Scientist: The target is a CREG-like beta-barrel domain-containing protein from Betaproteobacteria, possibly just one domain of it.

Its sequence is: MTPAHAQLLRDLLHTQQVAALGTLHQGQPYVSMVPFARRPGGTDFIIHVSQLAAHTKDMQTHPSVSLLVMALSTPEVMAQETARITVQGEALQLARDTSEYAAARAAYLARFPQSEPMFGFADFWLFAIVPEAIRFVGGFAQATTISPETFARLLVES

The starting design, an 87-residue minibinder, is: GEEERRRDLRKTKEALHTLRKHGVKSYIFLNQIFGLALDAAAGDLSEKSQELADEFYAFEPNSGNLTDEEFDEIYDIIEELIDDLLS

The two are predicted to dock like this:
């Protein structure tokens, strides 16, 4: 991957605050939208979700998930030319009173400081989505499969 | 069941009120609350609830941080949807 493509990937993840989340719902694919933050110094995507949501129950039942982060289309840019990343991975519910939870909370609030009141609800949980396979499309005919190890290097070098 | 559905909708309404109480004028988090209301509805919407959901889907905010007018409009749509689902 070129330095320009690596920067485009970092810009995408910095600019876009919402992902499409794919879960397995009663044996069927299900897609929802979640705000996300990134773990500093790592590859995990951090989400803060309600126990009431279908996707939360799905992740608790079967942790295999996918995420799609896509740049916004404009009239000048066709959808298939739009930068996007697909991540397949596993959702890990973080236990309260752990250093992992505290770090994830800090990362989420660094991106969404206004969301702090939502941490007052006992039925909201933090999940870390750990990437296992990554596909990045940087533009027309610019598709790349990225290993988790390469992904980690690209995000840290930002 | 119906008892669980109503409890979930009341919790969803509480979360919505918390956004207003703390001045959280974010389309992202209003959309998160909207999603919870739809999940609690389990896909069976009245004609009124469907019209309200369509009104939410048609909304195009100028930015992720809403003006007071945008927030009040979207907040009212979501609150009315939850109230219709509870009726």

Where does the binder sit?

Colleague: Its first two helices and their connecting loop lie across the target's Val18, Pro35, His48, Leu52 and a largely hydrophobic stretch from Phe112 to Phe124. Every structure and effect on binding here is computed, not measured.

Scientist: What happens with the binder mutations Leu19Met and Phe29Met?

Colleague: The variant ranks far lower, with no reliable placement on the target. Originally, Leu19 in helix 1 meets target Met118, and Phe29 in helix 2 meets target Phe112, Gln114 and Ser115. Flexible methionines may fill those spaces less well, though either could be responsible.

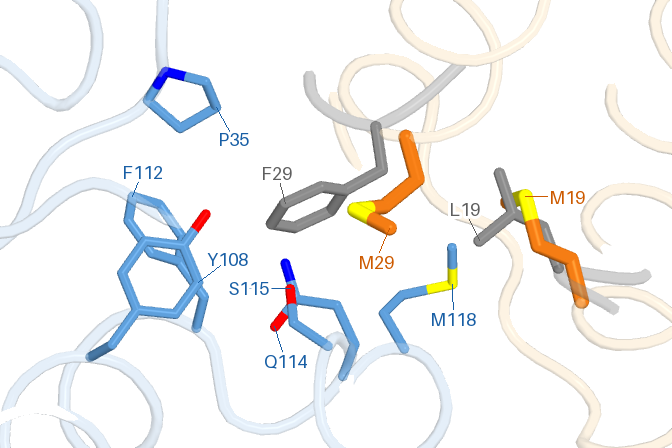
Phe29Met and Leu19Met near target Phe112, Ser115 and Met118, with old side chains gray, new ones orange and target residues blue. Throughout, dashed lines are the polar contacts of just the one model drawn; the description keeps to bonds found in a majority of the models.

Scientist: And Asp8Glu with Asn31Ala?

Colleague: That comes out behind in the prediction. Position 8 in helix 1 touches target Leu52 with either acid, and position 31 in helix 2 has no lasting contact either way. The contacts don't explain the drop.

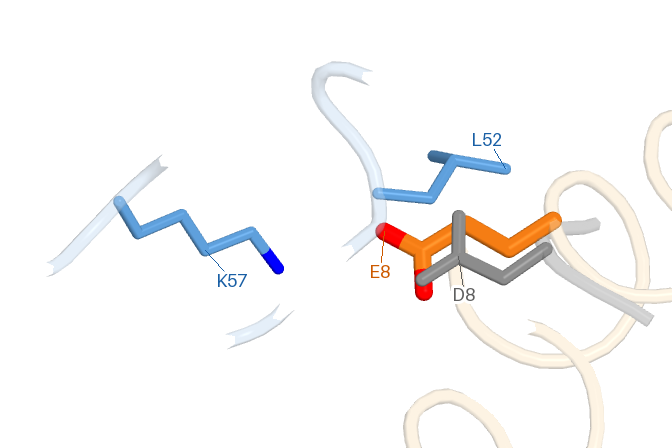
Asp8Glu beside target Leu52 and Lys57.

Scientist: Suppose Asp8Glu is paired with Phe29Tyr?

Colleague: The modelled interface deteriorates sharply, and the binder's position becomes uncertain. Asp8Glu appears in the previous, milder loss too, so suspicion falls on the tyrosine, whose hydroxyl may be hard to bury near target Phe112.

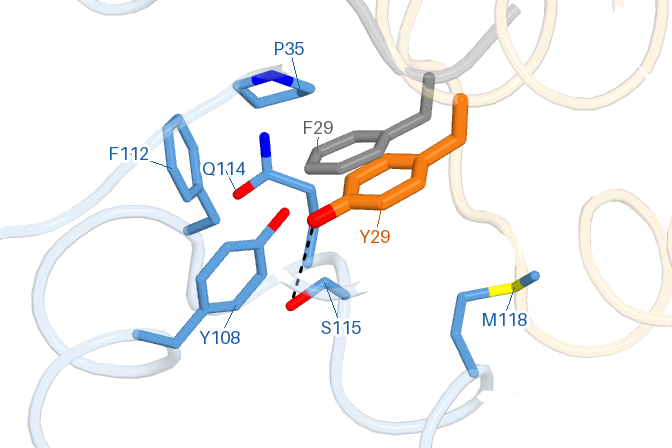
Phe29Tyr among target Pro35, Tyr108, Phe112 and Met118.

Scientist: What about Thr12Glu and Glu55Lys?

Colleague: This variant ranks higher and becomes the best design so far. In helix 1, Thr12 only grazes target Leu52, while the longer glutamate rests against it, despite the like charge of target Asp123 nearby. Position 55 in helix 3 stays off the interface. Binder Leu19 gains target Pro117 and Phe121, and binder Val24 gains Pro117, though binder Asp39 loses a hydrogen bond to the target's Ala54 backbone. Better packing may explain the gain, but neither mutation is isolated.

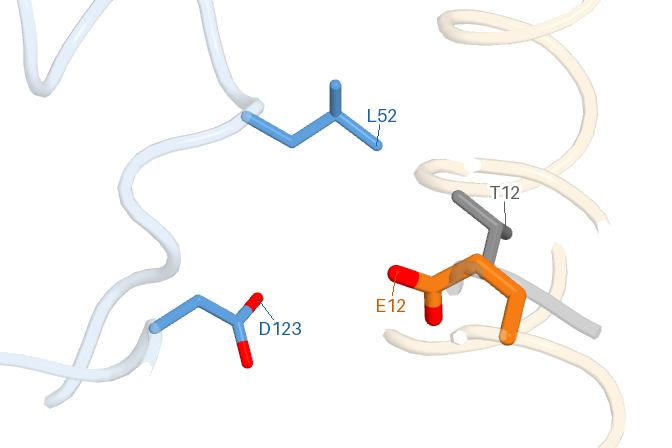
Thr12Glu with target Leu52 and Asp123.

Scientist: Building on that, how do Ile28Thr and Ile33Lys fare?

Colleague: The result is expected to be a weaker binder. In helix 2, Ile28 covers target Gln17, Val18 and Pro35, whereas threonine just brushes Pro35. Lys33 reaches further than isoleucine, meeting target Met118, Phe121 and Phe124 and forming a salt bridge with Asp123. But binder Asp8, Thr18 and Leu36 each lose a contact, and the lost packing seems to outweigh the new charge pair.

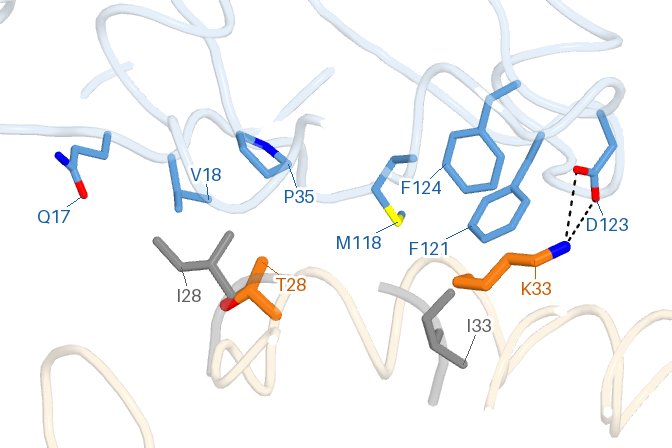
Ile33Lys and Ile28Thr with target Val18, Pro35, Phe121 and Asp123.

Scientist: And Ile28His with Leu36Phe?

Colleague: It falls far behind in the prediction, without a dependable binding arrangement. Leu36 in helix 2 normally nestles among target Ser50, Leu52, Ala53 and Phe124. A ring may crowd that space, and polar histidine may suit the target's Val18 and Pro35 poorly.

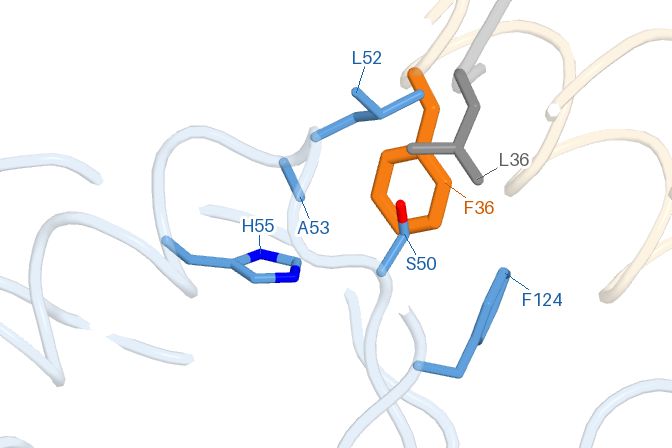
Leu36Phe among target Ser50, Leu52, Ala53 and Phe124.

Scientist: What do Phe29Leu and Ala40Pro do?

Colleague: They rank much lower, and no convincing complex emerges. In the best design so far, Phe29 touches target Pro35, Tyr108, Phe112, Ser115 and Met118, a pocket leucine may underfill. Ala40 has no consistent target contact, but proline could distort helix 2.

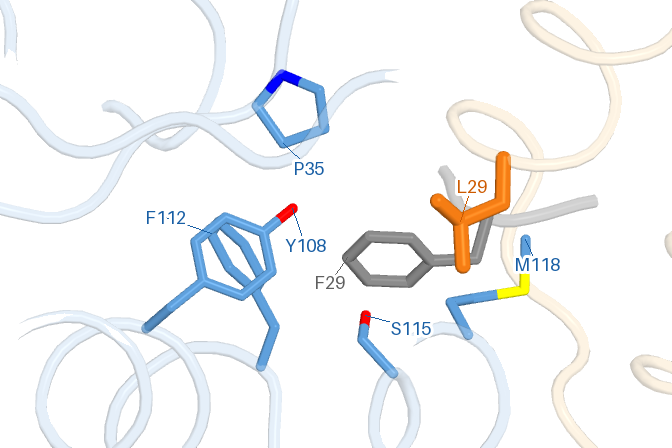
Phe29Leu among target Pro35, Tyr108, Phe112, Ser115 and Met118.

Scientist: How about Ala15Lys and Glu70Asp?

Colleague: The modelled interface improves, making this the best design so far, with both mutations carried forward. Lys15 in helix 1 keeps alanine's contact with target Phe121 and adds a salt bridge to target Asp123. Lysine suits such a spot, with a hydrocarbon stem for the ring and a positive tip for the acid. Position 70 in helix 4 stays clear of the target, so Lys15 is the likelier cause, though it isn't tested alone.

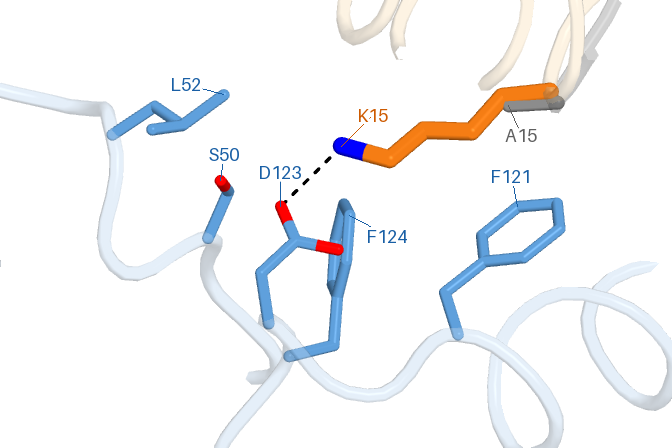
Ala15Lys near target Phe121, Asp123 and Phe124.

Scientist: From there, Arg5Lys and Glu14Ser?

Colleague: The ranking is essentially unchanged, so they aren't kept. Neither helix 1 position holds a stable target contact before or after, which probably explains the tolerance.

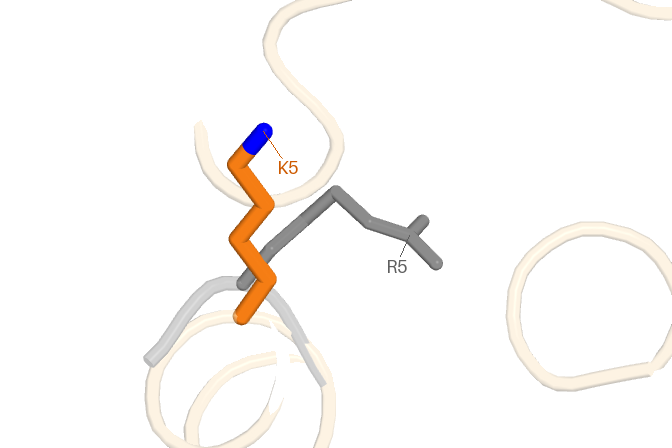
Arg5Lys, with no target residue close enough to be drawn.

Scientist: What comes of Leu19Ile with Asp39Asn?

Colleague: A much weaker binder is expected, and its placement is unclear. Leu19 lies against target Phe121, while Asp39 in helix 2 only skims target Ala53. Isoleucine branches closer to the backbone and might fit badly, but the asparagine's share is unknown.

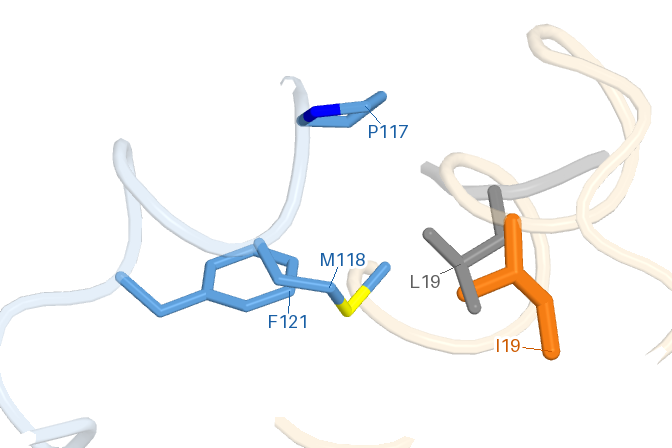
Leu19Ile near target Pro117, Met118 and Phe121.

Scientist: And Leu19Met with Val24Ala?

Colleague: That ranks lower. Met19 keeps target Phe121 and adds Pro117 and Met118, while shrinking loop residue 24 removes a light touch on Pro117 and leaves one on Gln114. The contacts don't clearly explain it, and touching more residues need not mean fitting better.

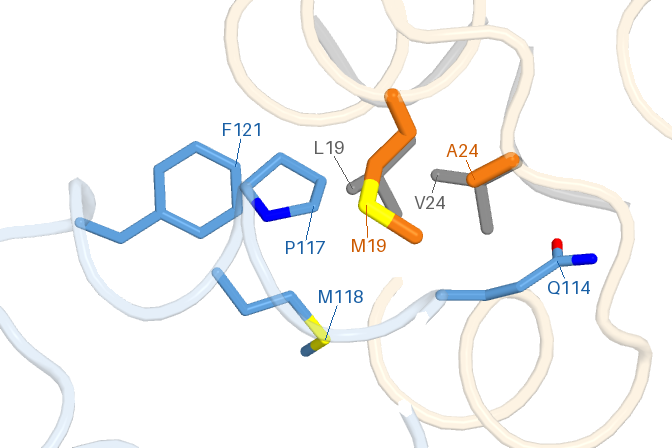
Leu19Met and Val24Ala with target Gln114, Pro117, Met118 and Phe121.

Scientist: What about His22Leu and Lys25Arg?

Colleague: The pair comes out behind in the prediction. Leu22 in helix 1 meets target Pro117 as histidine does, and loop residue 25 keeps its backbone hydrogen bond to target Gln114. Target Met118 gains contact with binder Leu19 but loses binder Gln32, so a subtle shift may be the cost.

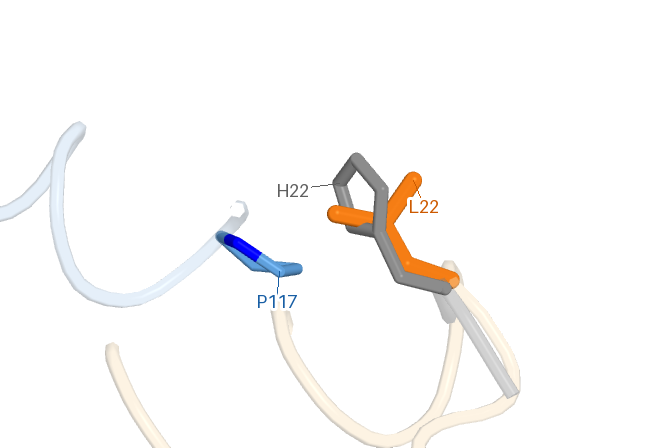
His22Leu beside target Pro117.

Scientist: How do Glu12Gln and Gln32Gly compare?

Colleague: The modelled interface deteriorates. Gln32 in helix 2 touches target Pro35 and Met118 and hydrogen-bonds to the His48 backbone. Glycine loses all of that and may loosen the helix. Gln12 removes the like-charge pairing with target Asp123 and brushes Leu52, apparently without compensating.

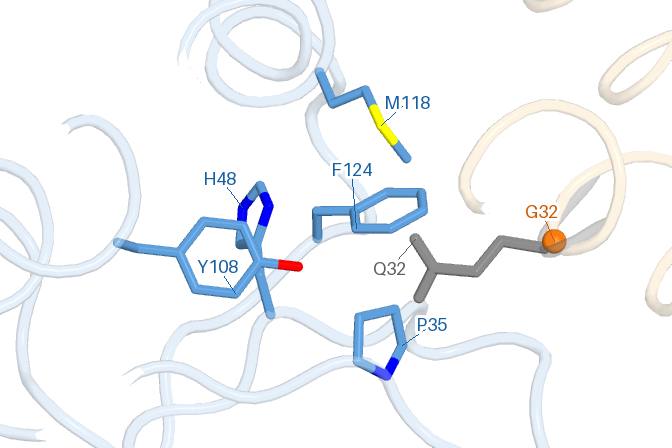
Gln32Gly near target Pro35, His48 and Met118.

Scientist: And Ser26Tyr with Asp39Arg?

Colleague: This variant ranks far lower. Loop residue 26 trades a faint touch on target Gln114 for a hydrogen bond to Gln17 and contact with Phe112. Arg39 hydrogen-bonds to the target's Leu52 backbone and meets Ala54, but approaches positive Lys57. Meanwhile, binder Ile28 loses target Gln17 and binder Gln32 loses Met118. Repulsion and displaced packing could both contribute.

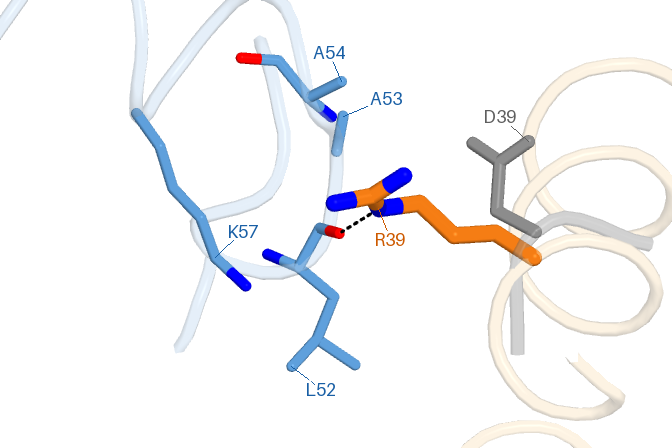
Asp39Arg near target Leu52, Ala54 and Lys57.

Scientist: What follows from Lys25Tyr and Ile28Lys?

Colleague: They come out far behind in the prediction. Tyr25 loses the backbone hydrogen bond to target Gln114. Lys28 keeps target Val18 and Pro35 and swaps Gln17 for Phe112, bringing a charge to a greasy patch. Binder Gln32 also loses target His48 and Met118, suggesting that helix 2 sits less well.

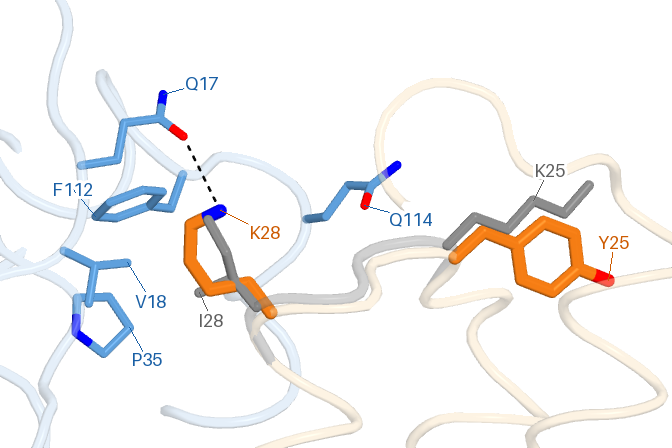
Ile28Lys and Lys25Tyr with target Val18, Pro35, Phe112 and Gln114.

Scientist: Suppose Glu12Gln comes with Val24Phe?

Colleague: That is expected to be a far weaker binder. Gln12 again just brushes target Leu52. Phe24 presses more fully on target Gln114 than valine does, but no longer touches Pro117, and binder Gln32 loses target Met118. The ring may be too bulky for this loop, although the glutamine could contribute.

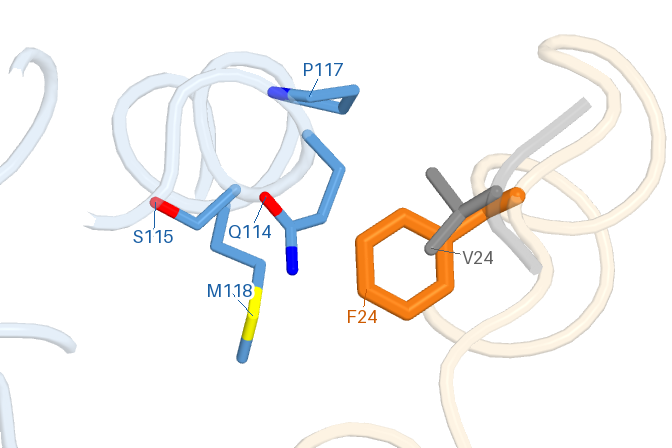
Val24Phe near target Gln114, Pro117 and Met118.

Scientist: And Leu19Phe with Lys25Ile?

Colleague: The modelled interface deteriorates severely, leaving no trustworthy position for the binder. Phenylalanine may crowd the spot where leucine meets target Phe121, and branched isoleucine may disfavor the loop shape that bonds to target Gln114.

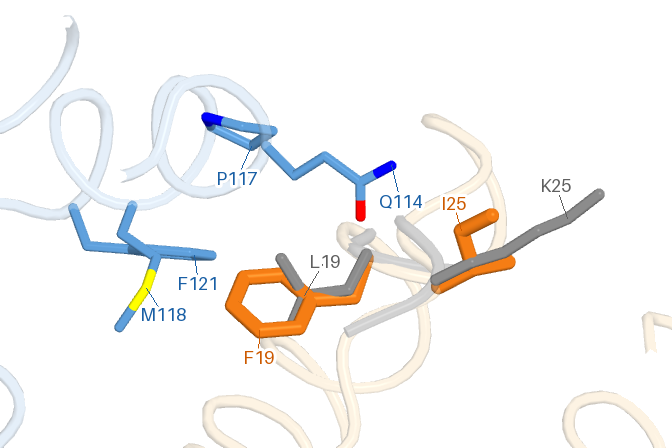
Leu19Phe and Lys25Ile with target Gln114, Pro117, Met118 and Phe121.

Scientist: What about Asp8Leu and Asp39Met?

Colleague: They rank about level with the best design so far and aren't kept. Leu8 touches target Leu52 less than aspartate does. Met39 lies against target Leu52 and Ala53, but binder Leu36 loses Ala53, so gains and losses may cancel.

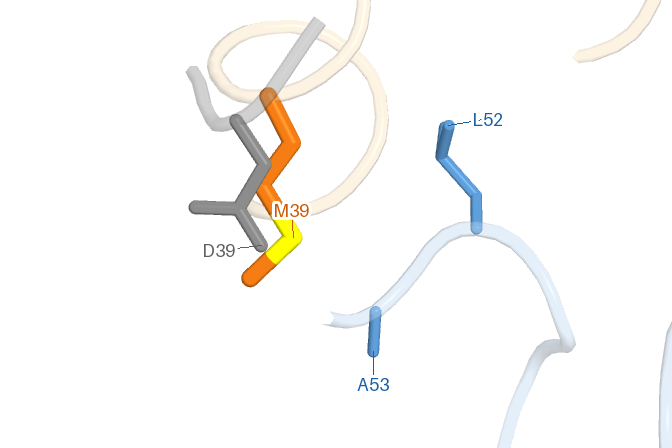
Asp39Met beside target Leu52 and Ala53.

Scientist: Which design is best overall?

Colleague: The one carrying Thr12Glu, Ala15Lys, Glu55Lys and Glu70Asp. It ranks higher than the start, and its interface is predicted with confidence.

Its sequence is: GEEERRRDLRKEKEKLHTLRKHGVKSYIFLNQIFGLALDAAAGDLSEKSQELADKFYAFEPNSGNLTDEDFDEIYDIIEELIDDLLS

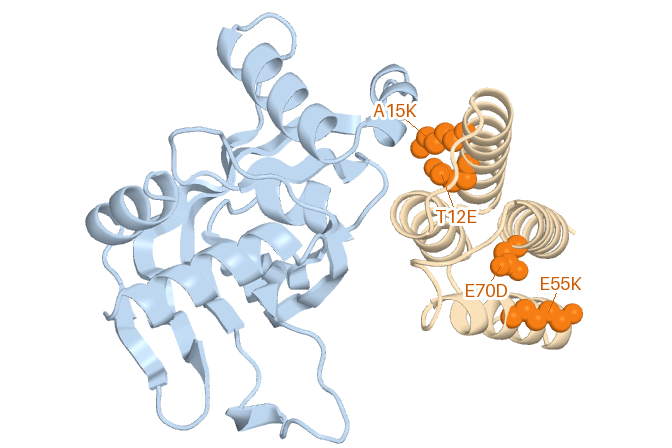
The final complex, with the target pale blue, the binder pale orange and side chains that differ from the start as orange spheres.

Scientist: So what does this target want from a binder?

Colleague: Mutations come in pairs, so individual preferences are inferences. On binder helix 2, the predictions favor hydrophobic Ile28 over target Val18 and Pro35, aromatic Phe29 in the pocket by Tyr108 and Phe112, Gln32 bonding to the His48 backbone, and medium-sized Leu36 by Leu52 and Phe124.

On binder helix 1, they favor Glu12, Lys15 spanning target Phe121 and Asp123, Thr18 and Leu19 against Phe121, and His22 against Pro117. The loop does best with Val24 and with Lys25, whose backbone bonds to target Gln114.

They disfavor replacing binder Leu19 or Phe29, even with similar residues, putting polar side chains at 28, adding rings at loop positions 24 to 26 or at 36, placing glycine or proline in helix 2, and bringing positive charge near target Lys57. New contacts seem to help only when the existing packing survives.